Designing a minibinder against a Bacteroidota oxepin-CoA hydrolase

A binder must repay the cost of stripping water from the surface it covers, and this site on oxepin-CoA hydrolase / 3-oxo-5,6-dehydrosuberyl-CoA semialdehyde dehydrogenase made that an awkward problem. Aromatic and aliphatic side chains lay among acids, bases and glycine-containing loops. Nonpolar groups generally gain from burial, whereas buried charges and backbone amides need new partners. Every structure and binding change below was a computer's prediction, and none was observed experimentally.

Target sequence, possibly one domain of the enzyme: MNHLSDKENRGSLVAKESRNTLLKLFLSLNPENKALWGKMNPQQMVEHLIEQVQYTNGTKEPFCEVSEEEAMRAKLANIYSDREIPKNVILGELPGQLRYPDLQTAIDQLMTELDTFDQYFKTPGTTAIHGGFGAMNEAEWLIWHSKHFRHHLKQFGLMPFTS

Starting binder, 87 residues: MTKDEEVLFWLEEVLKVLEAYKNSTPDELIEALDKLKKKVEKFKKESGNENIFFVILIIKKLQRVARENKGMEMQELVEKLKRMAIN

In the starting model, binder helix 3 supplied most of the interface, with Phe53 and Phe54 against a largely nonpolar patch and Lys60 and Arg64 paired with target glutamates. Helices 1 and 4 met target loops. All mutations were in the binder, and each variant was compared with its parent, the best design up to that point.

1. The mutations p.Val7Ala and p.Leu57Glu were predicted to impair binding severely. In the parent, binder Val7 (helix 1) rested on target Val89, and Leu57 (helix 3) lay against target Glu65, Gly131 and Gly132. The variant could not be placed reliably. Alanine offered less nonpolar surface and glutamate may have been repelled by target Glu65, but the two effects could not be separated.

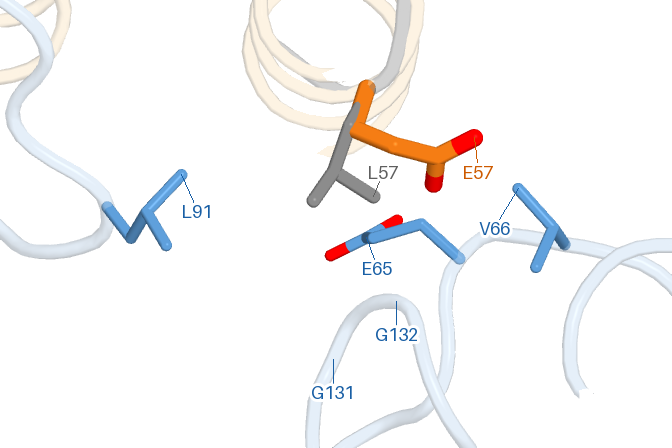
Binder p.Leu57Glu, laid onto the parent's pose, near target Glu65, Gly131 and Gly132; close-ups show old side chains in gray, new ones in orange and target residues in blue. Here and below, any dashes link polar atoms that lie close in one sampled model; some don't hold up in repeat predictions, and the text doesn't count them.

2. With p.Asp4Gln and p.Val7Phe, both in helix 1, predicted affinity was essentially unchanged. Position 4 traded contact with target Pro86 for a hydrogen bond to the target Lys87 backbone. Phe7 met target Pro86 and Asn88 instead of Val89, which binder Leu11 also stopped touching. Gains and losses may have cancelled, and the parent was retained.

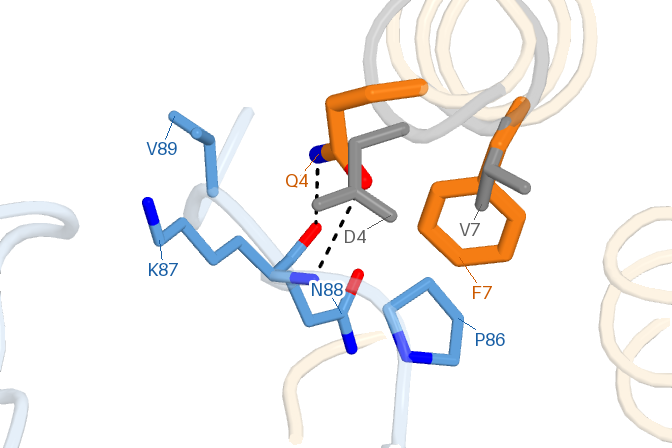
Binder p.Val7Phe and p.Asp4Gln beside target Pro86, Lys87, Asn88 and Val89.

3. Combining p.Leu11Ala, p.Arg64Val and p.Ile86Val gave a variant that scored far below the parent. Ala11 only grazed target Asn88, where leucine had covered Val89. In helix 3, Val64 still reached target Phe63 but lost arginine's salt bridge to Glu65, a plausible cost. Binder loop position 86 merely brushed target Ile90, both before and after.

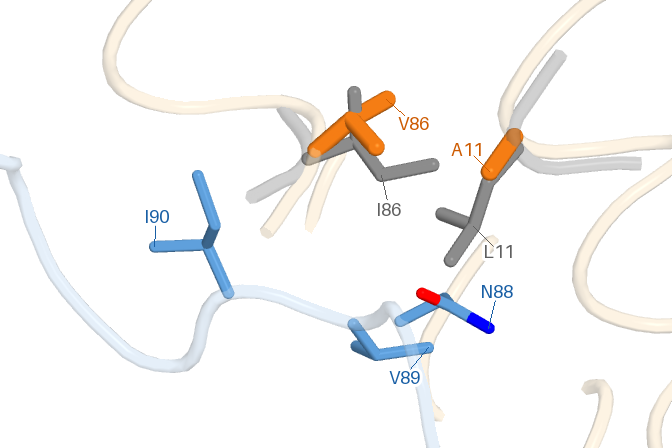
Binder p.Ile86Val and p.Leu11Ala with target Asn88, Val89 and Ile90.

4. By the model, p.Leu57Phe, p.Arg64His and p.Ile86Leu made the binder much less likely to bind. No dependable complex emerged. A rigid ring may have fitted poorly where binder Leu57 met target Gly131 and Gly132, while histidine, shorter than arginine and mostly neutral, was unlikely to preserve the bridge to target Glu65. Position 86 had little contact to lose.

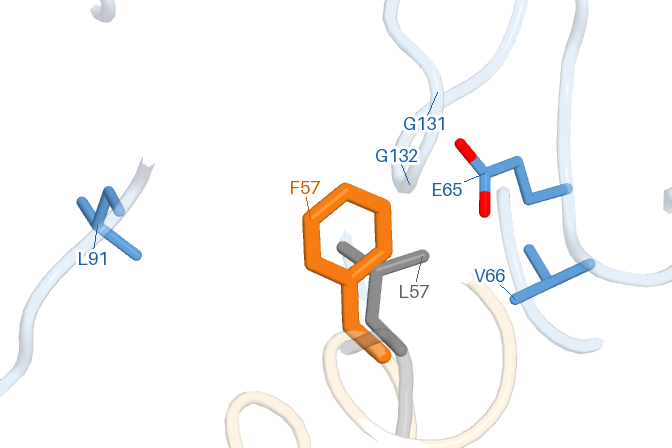
Binder p.Leu57Phe near target Glu65, Val66, Gly131 and Gly132.

5. Together, p.Asn51Trp, p.Arg64Lys and p.Lys80His were predicted to diminish binding sharply. The variant's position was uncertain. Binder Asn51 (helix 3) had rested on target Pro86, where tryptophan may have been too bulky. Lysine kept the charge of Arg64 but lacked its flat guanidinium group, and binder Lys80 (helix 4) had no consistent target partner.

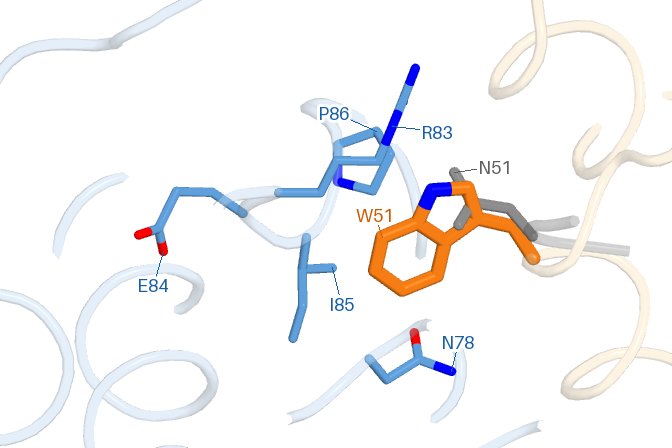
Binder p.Asn51Trp near target Asn78, Arg83, Ile85 and Pro86.

6. Predicted affinity was far lower with p.Phe53Val, p.Met84Arg and p.Asn87Glu. Binder Phe53 had spanned target Val66, Ala74, Gly132 and Phe133, a surface that valine was probably too small to cover. Met84 (helix 4) had only skimmed target Gly92 and Glu93, and terminal Asn87 had no lasting contact. This pointed toward position 53, although no trustworthy arrangement was available to check.

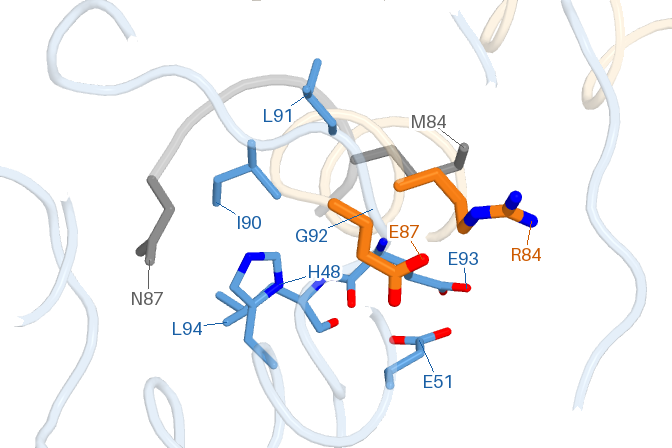
Binder p.Asn87Glu and p.Met84Arg, laid onto the parent's pose, near target Ile90, Gly92, Glu93 and Leu94.

7. The set p.Lys3Glu, p.Glu50Leu and p.Met84Tyr was predicted to improve binding. Glu3 (helix 1) formed a salt bridge with target Arg83, where lysine had made no regular contact. Leu50 (helix 3) lay against that arginine as glutamate had, and binder Asn51 gained a hydrogen bond to it. Tyr84 turned a glancing contact into packing against target Gly92 and Glu93, hydrogen-bonding to the latter. Charge pairing and fuller coverage may both have helped, and all three mutations were carried forward.

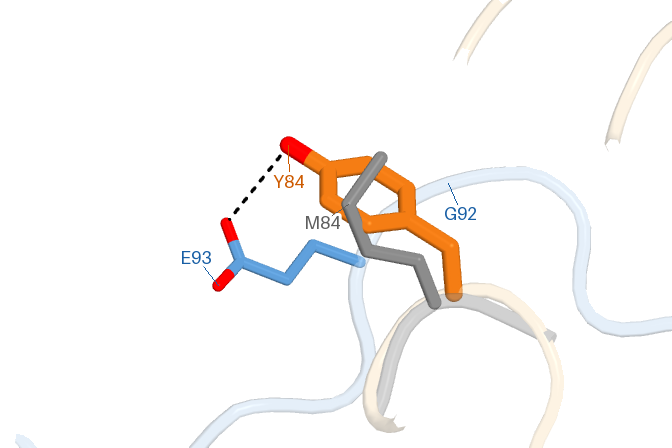
Binder p.Met84Tyr with target Gly92 and Glu93.

8. A variant with p.Leu8Ile, p.Lys80Arg and p.Asn87Gly scored about level with the parent. The conservative swaps preserved their contacts, position 8 (helix 1) against target Asn88 and position 80 faintly with target Glu93. Gly87 exchanged asparagine's contact with target Ile90 for a backbone-to-backbone hydrogen bond with target Lys39, which binder Ile86 now also touched. The exchange appeared even, and the parent stayed.

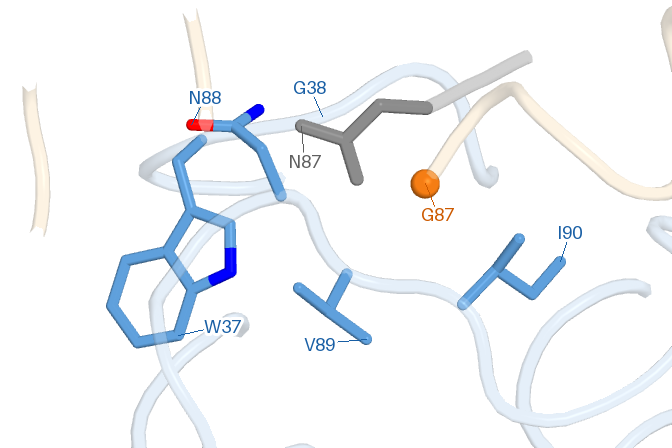
Binder p.Asn87Gly near target Gly38, Asn88, Val89 and Ile90.

9. The pair p.Lys61His and p.Asn87Ser was predicted to impair binding. His61 (helix 3) stayed against target Glu65 and added a hydrogen bond to it. Ser87 kept target Ile90 and made a backbone hydrogen bond with Lys39, while binder Lys80 gained a salt bridge to target Glu93. These contacts did not explain the decline; losing a positive charge near Glu65 was one possibility.

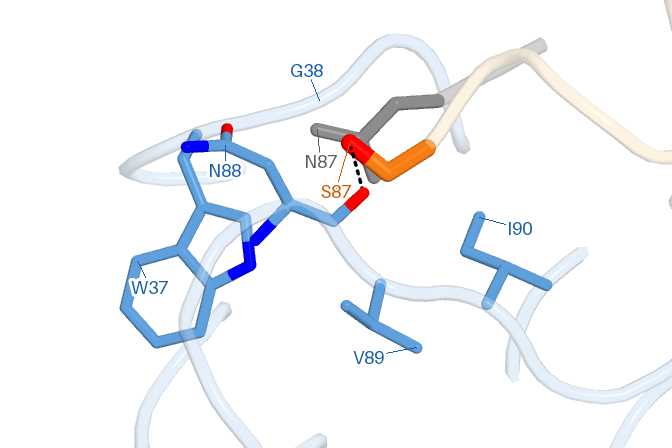
Binder p.Asn87Ser near target Gly38, Asn88, Val89 and Ile90.

10. With p.Phe53Val and p.Asn87Leu, the design was far less likely to bind, by the model. Val53 held none of phenylalanine's contacts, and binder Phe54 lost target Asn78 and Phe133. Leu87 moved from target Ile90 to Ile85 and Val89, while binder Val14, Leu15 and Leu62 met target Leu91. The binder seemed to have shifted, perhaps for want of the ring at position 53.

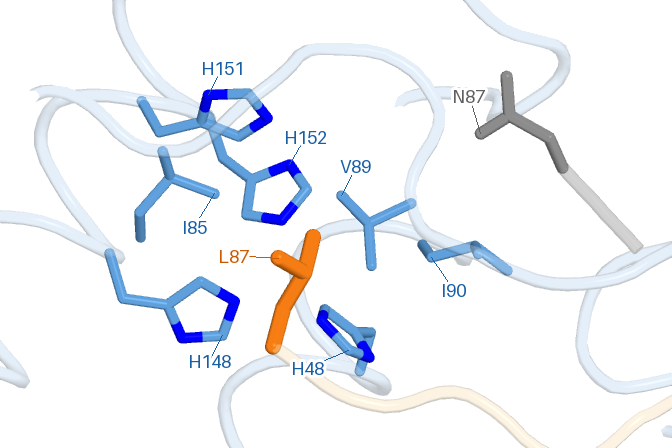
Binder p.Asn87Leu, with the parent laid onto the new pose, near target Ile85, Val89 and Ile90.

11. Introducing p.Phe54Arg and p.Ile58Phe was predicted to diminish binding greatly. The model found no convincing placement. Binder Phe54 had nestled among target Asn78, Pro86, Val89, Phe133 and Trp144, mostly nonpolar surroundings in which a charge would probably be costly. Ile58, a turn further along helix 3, had only brushed target Ile90, though enlarging it could also have caused crowding.

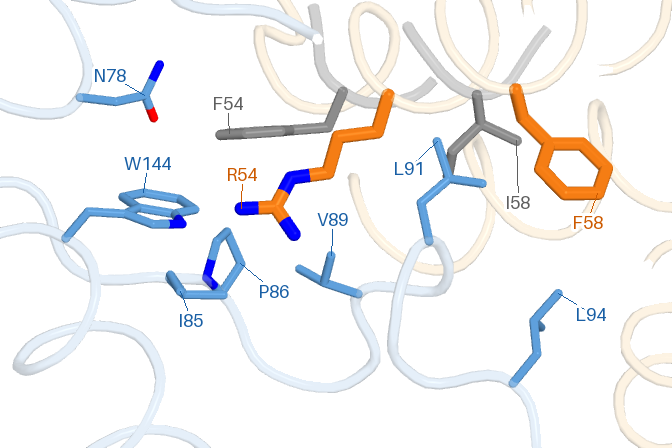
Binder p.Phe54Arg and p.Ile58Phe near target Asn78, Pro86, Val89 and Trp144.

12. The variant carrying p.Glu3Trp, p.Phe53Tyr and p.Ile58Asn scored far below the parent. Its binding mode was unresolved. Tryptophan could not reproduce the salt bridge from binder Glu3 to target Arg83. Tyrosine kept the ring at position 53 but added a hydroxyl that may have lacked room or a partner, and asparagine made position 58 polar. Any of these could have contributed.

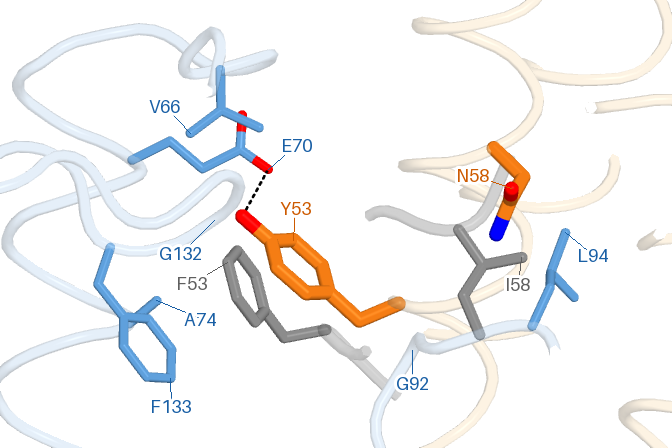
Binder p.Phe53Tyr and p.Ile58Asn near target Val66, Glu70, Ala74 and Phe133.

13. Predicted affinity was lower after p.Lys44Arg and p.Lys61Gly. Arg44 (helix 2) reached target Glu70 with a salt bridge that lysine had not made, and binder Asn87 gained contact with target Gly38. Gly61, however, all but lost target Glu65. As in variant 9, removing a positive charge beside this acid may have hurt, and glycine also tends to destabilize helices.

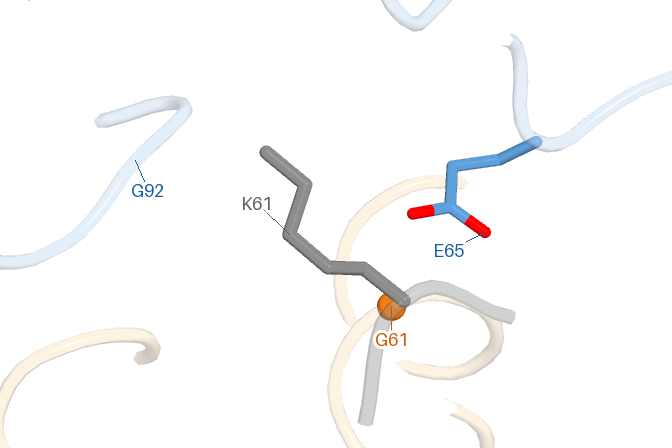
Binder p.Lys61Gly with target Glu65 and Gly92.

14. The mutations p.Asp4Phe and p.Ala85Val were predicted to boost binding. Phe4 settled against target Pro86, which aspartate had only skimmed in this parent; aromatic faces often pair well with proline rings. Val85 (helix 4) gained light contact with target Asn88 and Ile90, and binder Asn87 reached target Met40. Added nonpolar contact may have outweighed the loss of the Asn51 hydrogen bond and of Leu57's contact with target Gly131. Both mutations entered the parent.

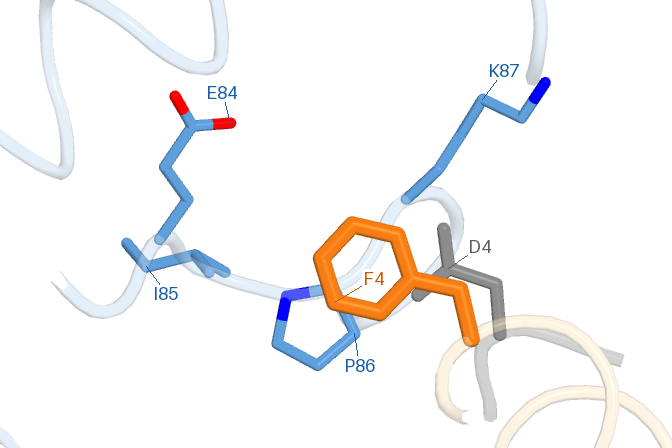
Binder p.Asp4Phe beside target Ile85, Pro86 and Lys87.

15. With p.Leu15Glu and p.Asn87Asp, predicted affinity was higher. Glu15 (helix 1) formed a salt bridge with target Lys39, where leucine had no persistent partner. Asp87 kept asparagine's hydrogen bonds to target Lys39 and Asn88 and its contact with Ile90, gave up Met40, and gained Leu94 and a hydrogen bond to Gln155. Binder Ile86 left target Asn88 and hydrogen-bonded through its backbone to Lys39. The richer polar network was a likely explanation, and both mutations were kept.

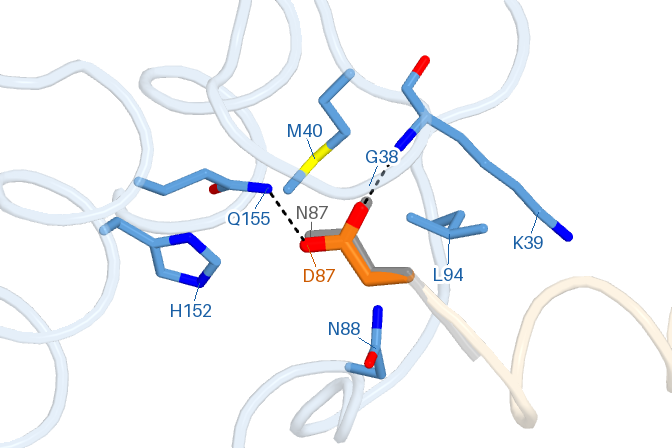
Binder p.Asn87Asp among target Lys39, Asn88, Leu94 and Gln155.

16. In combination, p.Glu3Gln, p.Arg64Asp and p.Tyr84Trp were predicted to impair binding heavily. No reliable complex was obtained. Glutamine removed the charge facing target Arg83, aspartate put an acid beside target Glu65, and tryptophan lacked the tyrosine hydroxyl that could bond to target Glu93. Each threatened a polar interaction, so no single cause could be assigned.

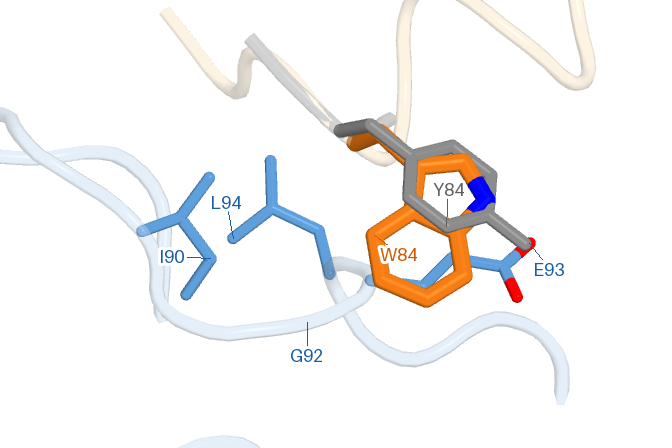
Binder p.Tyr84Trp, laid onto the parent's pose, near target Ile90, Gly92, Glu93 and Leu94.

The best design was variant 15, which carried p.Lys3Glu, p.Asp4Phe, p.Leu15Glu, p.Glu50Leu, p.Met84Tyr, p.Ala85Val and p.Asn87Asp. Its predicted affinity was far higher than the starting binder's, and its interface was modelled with confidence.

Final sequence: MTEFEEVLFWLEEVEKVLEAYKNSTPDELIEALDKLKKKVEKFKKESGNLNIFFVILIIKKLQRVARENKGMEMQELVEKLKRYVID

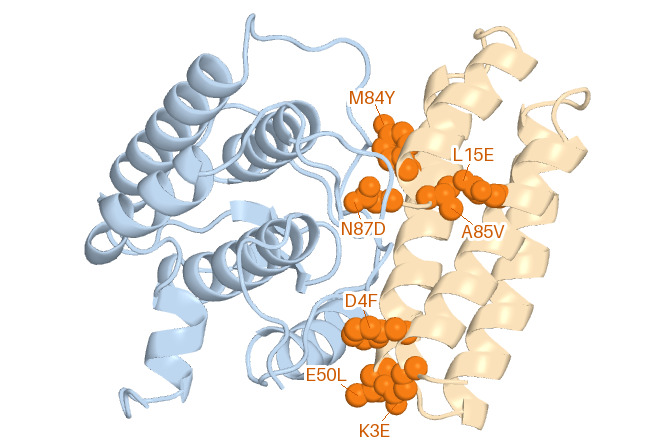
The final complex, with the target in pale blue, the binder in pale orange and side chains that differ from the start as orange spheres.

Because mutations always came in groups, the preferences at individual positions remained inferences. The predictions favored a nonpolar center on binder helix 3, with Phe53 and Phe54 against the patch around target Phe133 and Leu57 beside target Gly132. Next to it they favored long, basic side chains: Lys61 and Arg64 at target Glu65, and Lys60, which was never varied, at target Glu70.

Around the edges, the predictions favored acids at binder positions 3 and 15, facing target Arg83 and Lys39, and nonpolar residues at 4, 50 and 85. Tyr84 supplied a ring and a hydrogen bond at target Glu93, while Asp87 linked target Lys39, Asn88 and Gln155. The changes to avoid, on this computed evidence, were shrinking the central side chains or making them polar, crowding positions 51 and 57 with rings, and replacing the lysine and arginine that faced target Glu65.